Q: How can a small helical binder hold on to a long run of helices where greasy side chains are scattered among glutamines and charged residues? That is the problem posed by this site on the bacterial molecular chaperone Skp.

The target sequence is: MRHFLKVTLLAIILSAGSSTFAQTLKFGHIDSNKLLSIMPEKEQAQKQIQAAAAEYDAQIKAMREEYQTLVNSYVEKRETLSEAVRNNKEVEIQDLQNRMQQFDGFAQQELQKKQNELLKPIFDKASAAIKAVGAENGFIYVFDISTGVILFNSNNSVDVMPLVKTKLGIK

The starting minibinder, 73 residues long, is: SKEELRRQLAEAQQELAEVDAEHARASAEYANGEGGTDEFDDTFQRPDNILLLAIRRMRLDDKIINLIKAIWR

A model of the two together, with the target as the first chain:
Amino acid sequence: MRHFLKVTLLAIILSAGSSTFAQTLKFGHIDSNKLLSIMPEKEQAQKQIQAAAAEYDAQIKAMREEYQTLVNSYVEKRETLSEAVRNNKEVEIQDLQNRMQQFDGFAQQELQKKQNELLKPIFDKASAAIKAVGAENGFIYVFDISTGVILFNSNNSVDVMPLVKTKLGIK
Amino acid sequence: SKEELRRQLAEAQQELAEVDAEHARASAEYANGEGGTDEFDDTFQRPDNILLLAIRRMRLDDKIINLIKAIWR
């Protein structure tokens, strides 16, 4: 009876030890650039950014057409104008140049602001999905391979793209 | 010298023609879904680059008139 109990207890300890000792480290990887490229929010953000850029380009084009008309007229008539009229026309040209330069700065800042507003939630959503997949599936690390700093991943590293696509509802 | 200024003017006019052509090409390709790469970062940098070409065009316009004014003196 005592020997039988000691052997049974030793078998239980060995079985428990084997289970805990056999733990494997689970690593994953993902191309985050490819993930971002297939997210539905990317196409909507792209369309809004393109529409904003096209609107600014159209306003720059209109200001440039006004500028070219003013400059071409001045160039053609300059030699027949009095010095006072020439000076006034040159001030007009300079004022338009200044307005165009101010609009250029405004357009660049507004486009950058729009990009940040539209892209940040996309990055956050992708990051959250990758983190959730990592946690739910027992990964120790999920590496982003999009930057090229990961030189090698073996077949033992799991491409989590399918799991992340499922988490995000992407087919 | 006026000859140097005329050379700079011709150079600026040639650069303007090149920038105009690139802006037209990049704008048409982007509007048609052509060119570029599938990469996410490139997709959003193209509208910025098109805007920067438009701005460069206007700065060349300024340079050209200033060269013309200098030649007139």
């Amino acid at each position: 009876m005592r020997h039988f109990l000691k052997v049974t207890l030793l078998a239980i300890i060995l079985s428990a030890g084997s289970s805990t000792f056999a733990q494997t480290l689970k690593f994953g990887h993902i191309d985050s650039n490819k993930l971002l490229s297939i997210m539905p929010e990317k196409e909507q953000a792209q369309k809004q950014i393109q529409a904003a850029a096209a609107e600014y380009d159209a306003q720059i084009k209109a200001m440039r057409e006004e500028y070219q008309t003013l400059v071409n007229s001045y160039v053609e008539k300059r030699e027949t104008l009095s010095e006072a009229v020439r000076n006034n026309k040159e001030v007009e040209i300079q004022d338009l140049q200044n307005r165009m330069q101010q609009f250029d700065g405004f357009a660049q800042q507004e486009l950058q602001k729009k990009q940040n507003e539209l892209l940040k939630p996309i990055f956050d959503k992708a990051s959250a999905a990758i983190k959730a997949v990592g946690a739910e599936n027992g990964f120790i690390y999920v590496f982003d391979i999009s930057t090229g700093v990961i030189l090698f991943n073996s077949n033992n590293s799991v491409d989590v793209m399918p799991l992340v696509k499922t988490k995000l509802g992407i087919k | 010298s006026k000859e140097e200024l005329r050379r700079q003017l011709a150079e600026a006019q040639q650069e303007l023609a090149e920038v105009d052509a690139e802006h037209a090409r990049a704008s048409a390709e982007y509007a048609n879904g052509e060119g570029g790469t599938d990469e996410f970062d490139d997709t959003f940098q193209r509208p910025d680059n098109i805007l920067l070409l438009a701005i460069r065009r206007m700065r060349l316009d300024d340079k050209i008139i200033n060269l013309i004014k200098a030649i007139w003196r």

A: It has to cover nonpolar surface while leaving polar groups with partners or access to water. Each round tests one substitution against the running best, initially this starting design. All structures and binding effects here are computed, not measured, and may be mistaken.

Q: What happens with glutamine in place of Phe44, in the binder's second helix?

A: It is predicted to destabilize the complex greatly. Phe44 lies against Skp's Lys42, Ala45, Gln46, Ile49 and Leu119, with a backbone hydrogen bond to Gln115. The variant has no reliable placement, but a polar amide probably suits this largely greasy patch poorly.

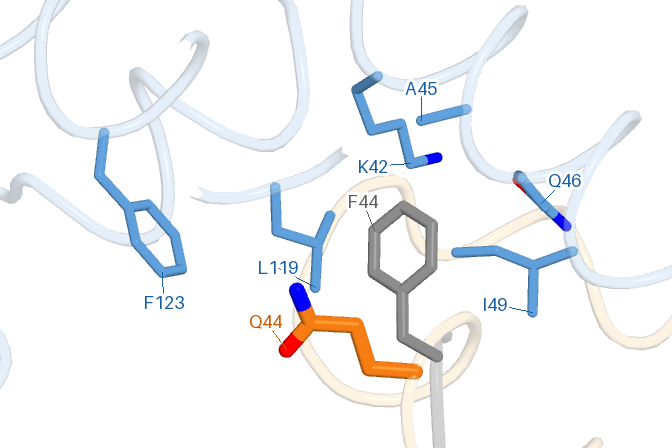
Glutamine (orange) in place of Phe44 (gray), overlaid on the earlier pose, with Skp's Ala45, Ile49 and Leu119 among the target residues (blue). Here and below, any dashes link polar atoms that lie close in one sampled model; the description keeps to bonds found in a majority of the models.

Q: And tyrosine in place of Phe44?

A: This too is predicted to destabilize the complex severely, and its binding geometry is uncertain. Tyrosine keeps the ring and adds only a hydroxyl, suggesting that the surface around Skp's Ile49 and Leu119 tolerates the extra polarity or length badly.

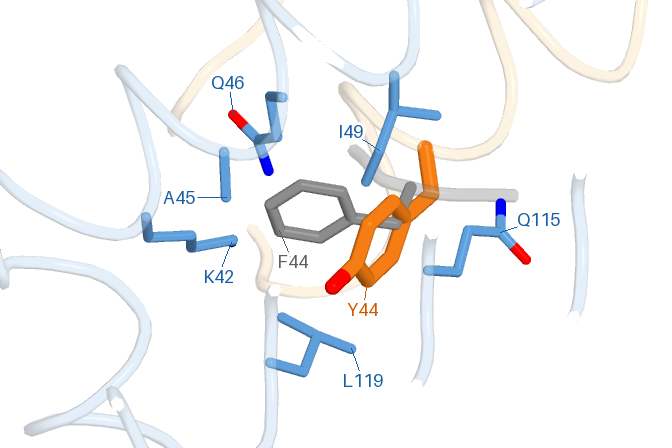
Tyrosine in place of Phe44, with Skp's Ile49, Gln115 and Leu119.

Q: What about leucine in place of Phe40, a turn earlier?

A: Leucine is predicted to destabilize the complex. Phe40 nestles among Skp's Leu36, Ser37, Lys42, Leu119 and Phe123, and makes backbone hydrogen bonds to Asn33 and Ser37. Leucine's contacts cannot be assigned with confidence, though it may fill that space less completely than a ring.

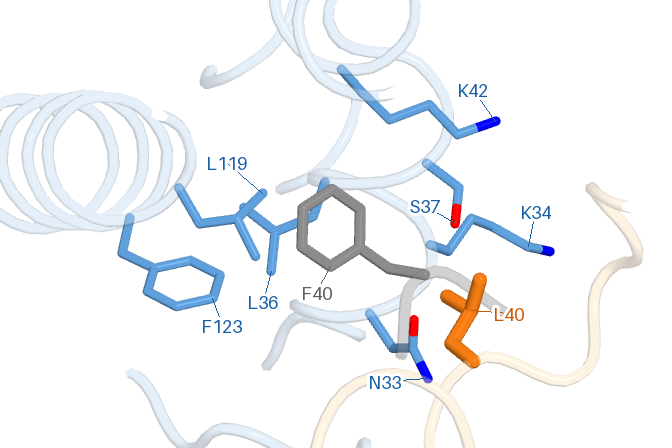
Leucine in place of Phe40, overlaid on the earlier pose, with Skp's Leu36, Leu119 and Phe123.

Q: How does proline in place of Asp61 fare?

A: The prediction is that it destabilizes the complex. Asp61, in the binder's second helix, forms a salt bridge with Skp's Arg64 and rests on Tyr67. No dependable pose emerges for the variant. Proline removes the charge and tends to disrupt helices, and either could be responsible.

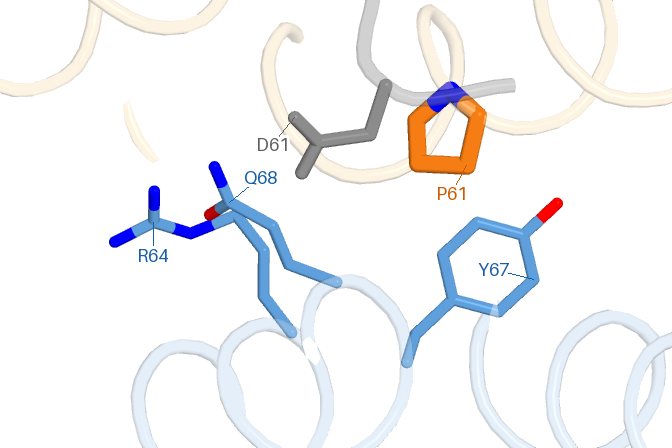
Proline in place of Asp61, with Skp's Arg64, Tyr67 and Gln68.

Q: What does arginine in place of Phe40 do?

A: It is predicted to destabilize the complex sharply. Where the variant would sit is unclear, but putting a charge where the ring meets Skp's Leu36, Leu119 and Phe123 is probably costly, especially beside the target's positive Lys42.

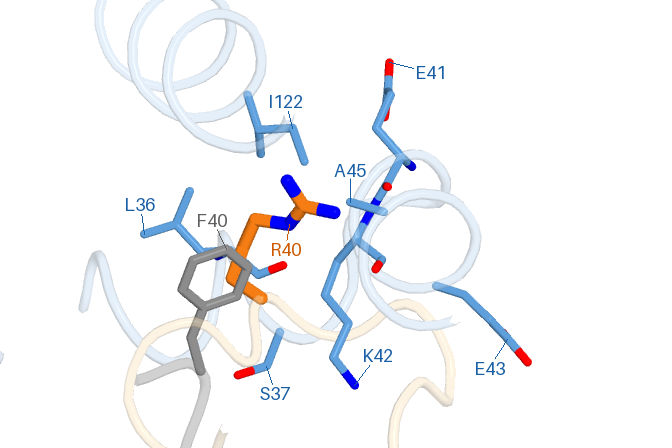
Arginine in place of Phe40, overlaid on the earlier pose, with Skp's Leu36, Lys42 and Ile122.

Q: And valine in place of Phe40?

A: Valine is predicted to destabilize the complex, though less than arginine. There is no trustworthy structure to inspect. Presumably it preserves the greasy character but is too short to reach everything the ring touches.

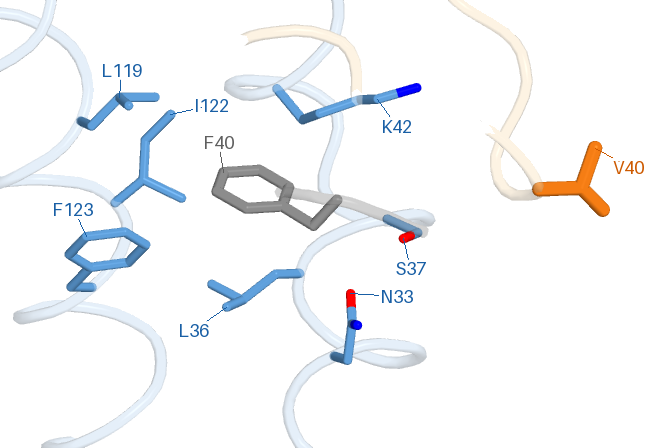
Valine in place of Phe40, overlaid on the earlier pose, with Skp's Leu36, Leu119 and Phe123.

Q: What about isoleucine in place of Phe40?

A: Again the substitution is predicted to destabilize the complex, and the pose is unresolved. With three aliphatic side chains falling short, this pocket appears to prefer a large, flat ring. The starting design is still the running best.

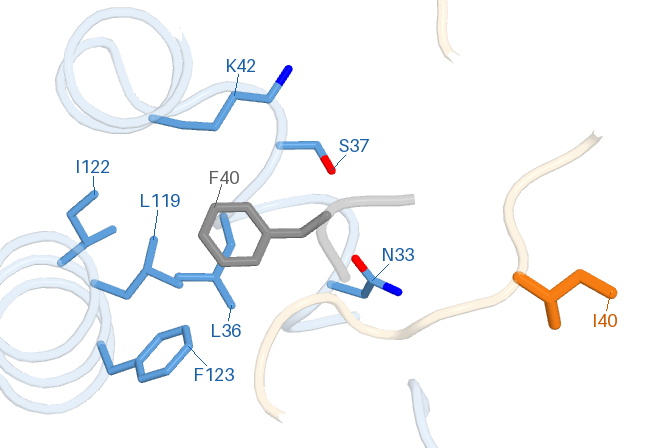
Isoleucine in place of Phe40, overlaid on the earlier pose, with Skp's Leu36, Ile122 and Phe123.

Q: What comes of leucine in place of Ala54, midway along the second helix?

A: Predicted stability is about the same, so alanine stays. Alanine grazes Skp's Asp57 and Ile60, whereas leucine, in a shifted pose, grazes Asp104 and Gln108. The binder's Arg57 gains a salt bridge to Skp's Asp104, while its His23 loses a hydrogen bond to Skp's Asp57. These and other exchanges may cancel out.

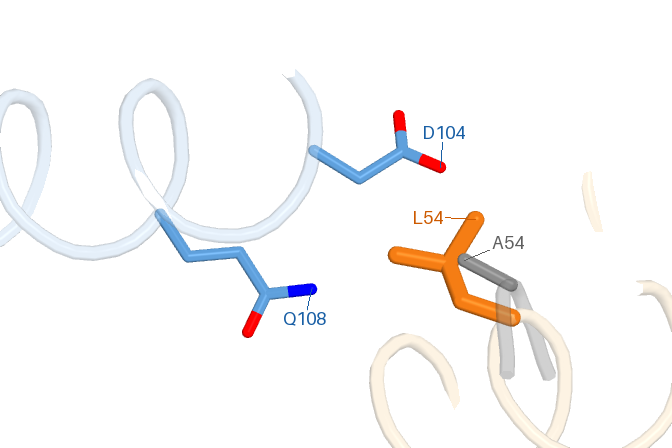
Leucine in place of Ala54, with the old binder overlaid on the new pose, beside Skp's Asp104 and Gln108.

Q: And phenylalanine in place of Ile65, farther along that helix?

A: This is predicted to stabilize the complex greatly, and the variant becomes the running best. Isoleucine rests only on Skp's Val71; phenylalanine keeps that contact and also reaches Tyr74 and Ile93. The larger ring probably covers a nonpolar patch that isoleucine leaves partly open.

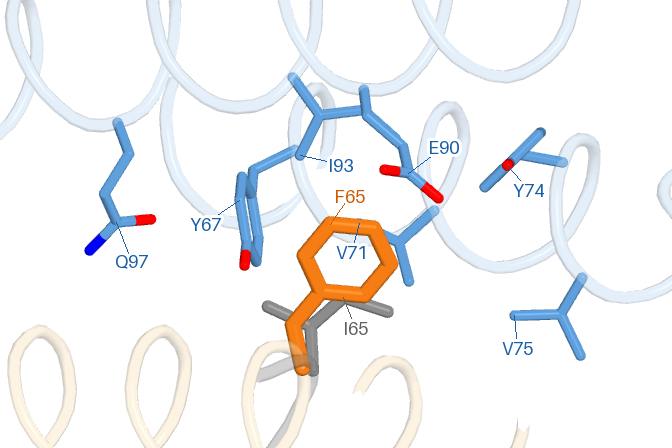
Phenylalanine in place of Ile65, with Skp's Val71, Tyr74 and Ile93.

Q: With Phe65 carried forward, what does valine in place of Trp72 do?

A: It is predicted to destabilize the complex heavily, so tryptophan stays. Near the binder's C-terminus, Trp72 spans Skp's Tyr74, Val75 and Arg78. Valine meets only Arg78, through packing and a backbone hydrogen bond. Gains elsewhere, such as the binder's Ile68 touching Skp's Val75, apparently cannot replace the broad indole surface.

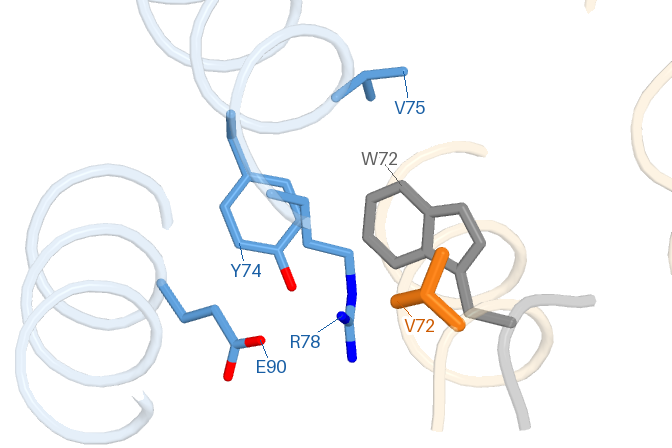
Valine in place of Trp72, with Skp's Tyr74, Val75 and Arg78.

Q: How about methionine in place of Leu51?

A: The complex is predicted to be about as stable as before, and leucine is retained. From the second helix, both side chains contact Skp's Ala107 and Gln108, and methionine adds Leu111. However, the binder's Phe44 loses contact with Skp's Lys42 and Gln46, one of several changes that may offset the longer reach.

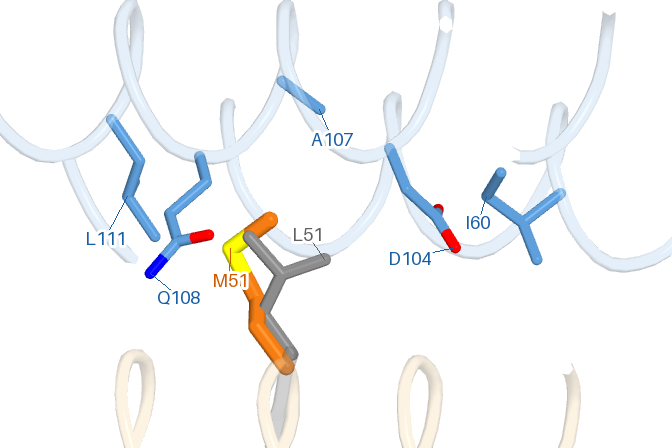
Methionine in place of Leu51, with Skp's Ala107, Gln108 and Leu111.

Q: And next door, isoleucine in place of Leu52?

A: Predicted stability hardly moves, and the running best stands. Either side chain only brushes Skp's Gln108, so moving the branch point probably alters little that the target encounters.

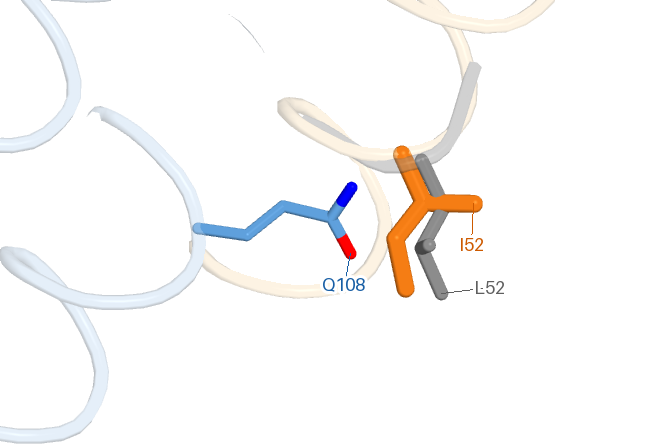
Isoleucine in place of Leu52, with Skp's Gln108.

Q: What happens with isoleucine in place of Phe44?

A: It is predicted to stabilize the complex and joins Phe65 in the running best. Isoleucine keeps the contact with Skp's Leu119 and the backbone hydrogen bond to Gln115, but gives up the ring's other partners. Elsewhere the binder's Met58 gains Skp's Arg64, while its Thr43 loses Skp's Lys42. These contacts do not readily explain the gain. Taken with glutamine and tyrosine, the result suggests that this position needs a nonpolar side chain but not a ring.

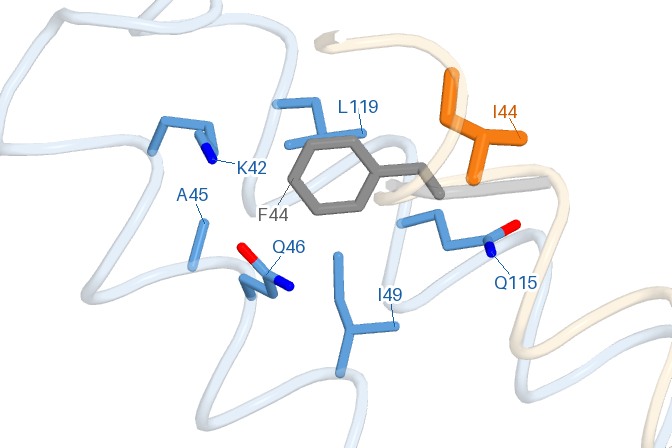
Isoleucine in place of Phe44, with Skp's Ile49, Gln115 and Leu119.

Q: What about alanine in place of Arg57?

A: Alanine is predicted to stabilize the complex and is carried forward. Arg57, on the binder's second helix, lies against Skp's Arg64, bringing two positive charges together. Alanine still touches Arg64, so relief of repulsion is the likely benefit, even though the binder's Asp62 loses a hydrogen bond to Skp's Gln97.

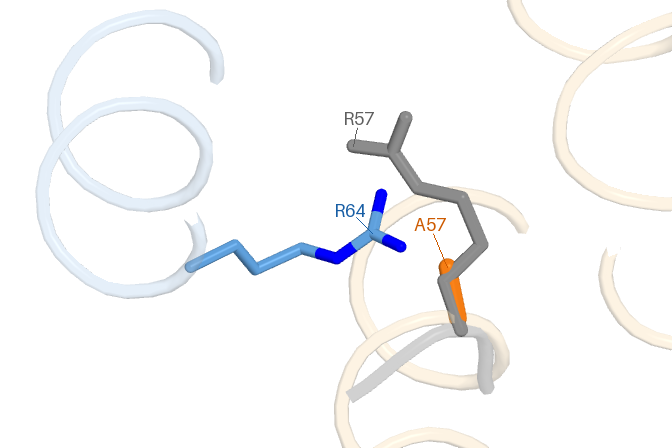
Alanine in place of Arg57, with Skp's Arg64.

Q: How does valine in place of Asp48 fare?

A: The substitution is predicted to stabilize the complex, and it enters the running best. Aspartate, early in the second helix, hydrogen-bonds to Skp's Gln115; valine instead leans on Leu111. Nearby contacts rearrange: the binder's Phe40 reaches Skp's Ile122, while its Ile44 loses the backbone bond to Gln115. A nonpolar contact may be worth more here than a hydrogen bond from a carboxylate that must shed water.

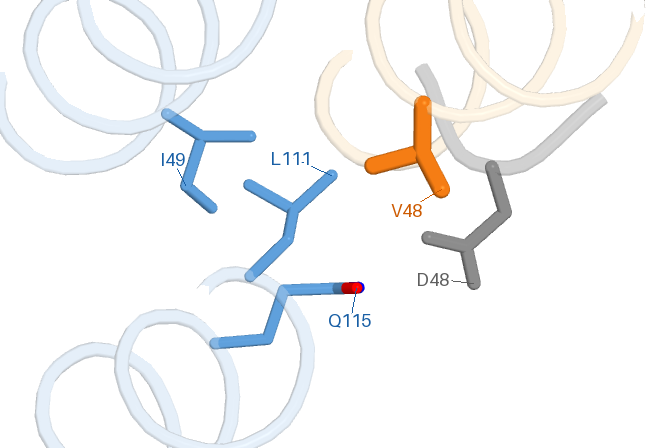
Valine in place of Asp48, with Skp's Ile49, Leu111 and Gln115.

Q: And aspartate in place of Glu39, in the loop before the second helix?

A: No real change in stability is predicted, so glutamate remains. It skims Skp's Ser37, while aspartate skims Asn33 and Ser37. With the same charge and so little contact, side-chain length seems unimportant.

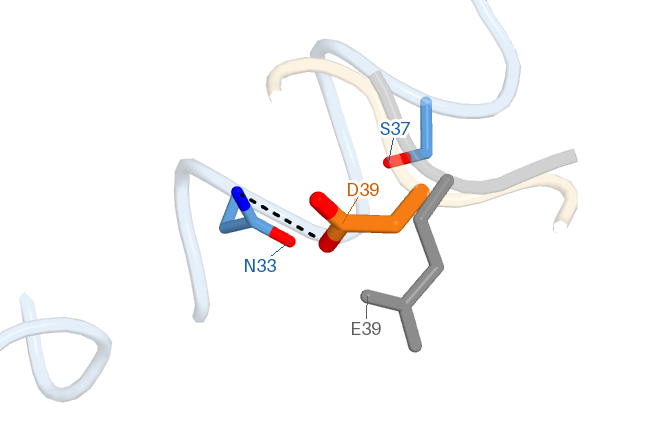
Aspartate in place of Glu39, with Skp's Asn33 and Ser37.

Q: What does methionine in place of Asp62 do?

A: It is predicted to leave stability much as it is and is not adopted. In the current running best, this second-helix aspartate hydrogen-bonds to Skp's Gln97 and Gln101. Methionine instead lies against both glutamines and Met100, plausibly an even trade of polar bonds for packing.

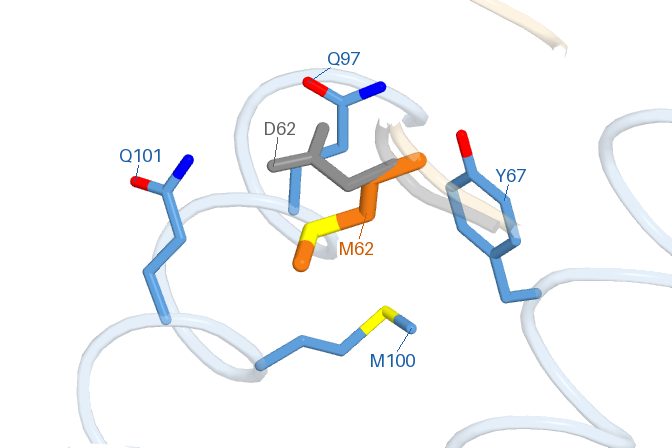
Methionine in place of Asp62, with Skp's Gln97, Met100 and Gln101.

Q: Which design ranks highest overall?

A: The one combining Ile44, Val48, Ala57 and Phe65. It is predicted to form a far more stable complex than the starting design, and its interface is modelled with confidence.

Its sequence is: SKEELRRQLAEAQQELAEVDAEHARASAEYANGEGGTDEFDDTIQRPVNILLLAIRAMRLDDKIFNLIKAIWR

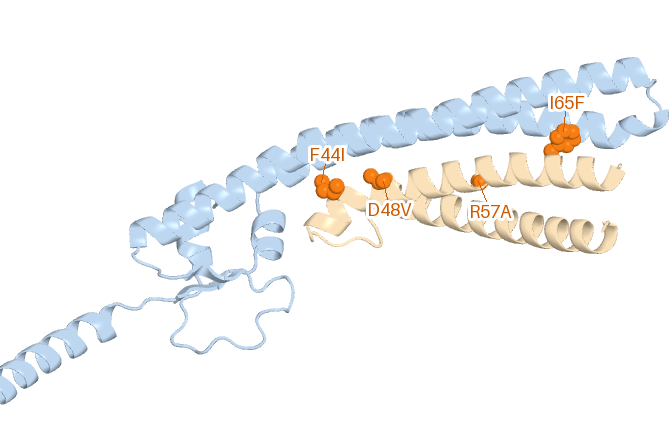
The whole final complex, with Skp pale blue, the binder pale orange and the side chains that differ from the start as orange spheres.

Q: So what does this target want from a binder?

A: The predictions favor a long helix with aromatic anchors toward both ends. At one end, the binder's Phe40 sits among Skp's Leu36, Leu119, Ile122 and Phe123. At the other, its Phe65 covers Skp's Val71, Tyr74 and Ile93, and its Trp72 covers Tyr74, Val75 and Arg78. In between, compact nonpolar side chains are favored at binder positions 44 and 48, facing Skp's Ile49, Leu119 and Leu111.

Around Skp's Arg64, the favored arrangement has salt bridges from the binder's Asp20 and Asp61, with a small neutral residue at 57. Binder positions 39, 51, 52, 54 and 62 each tolerate the one alternative tried, without a predicted gain.

On the binder, the predictions argue against smaller aliphatic side chains at the aromatic anchors, positive charge at 40 or 57, polar groups at 44 and proline at 61.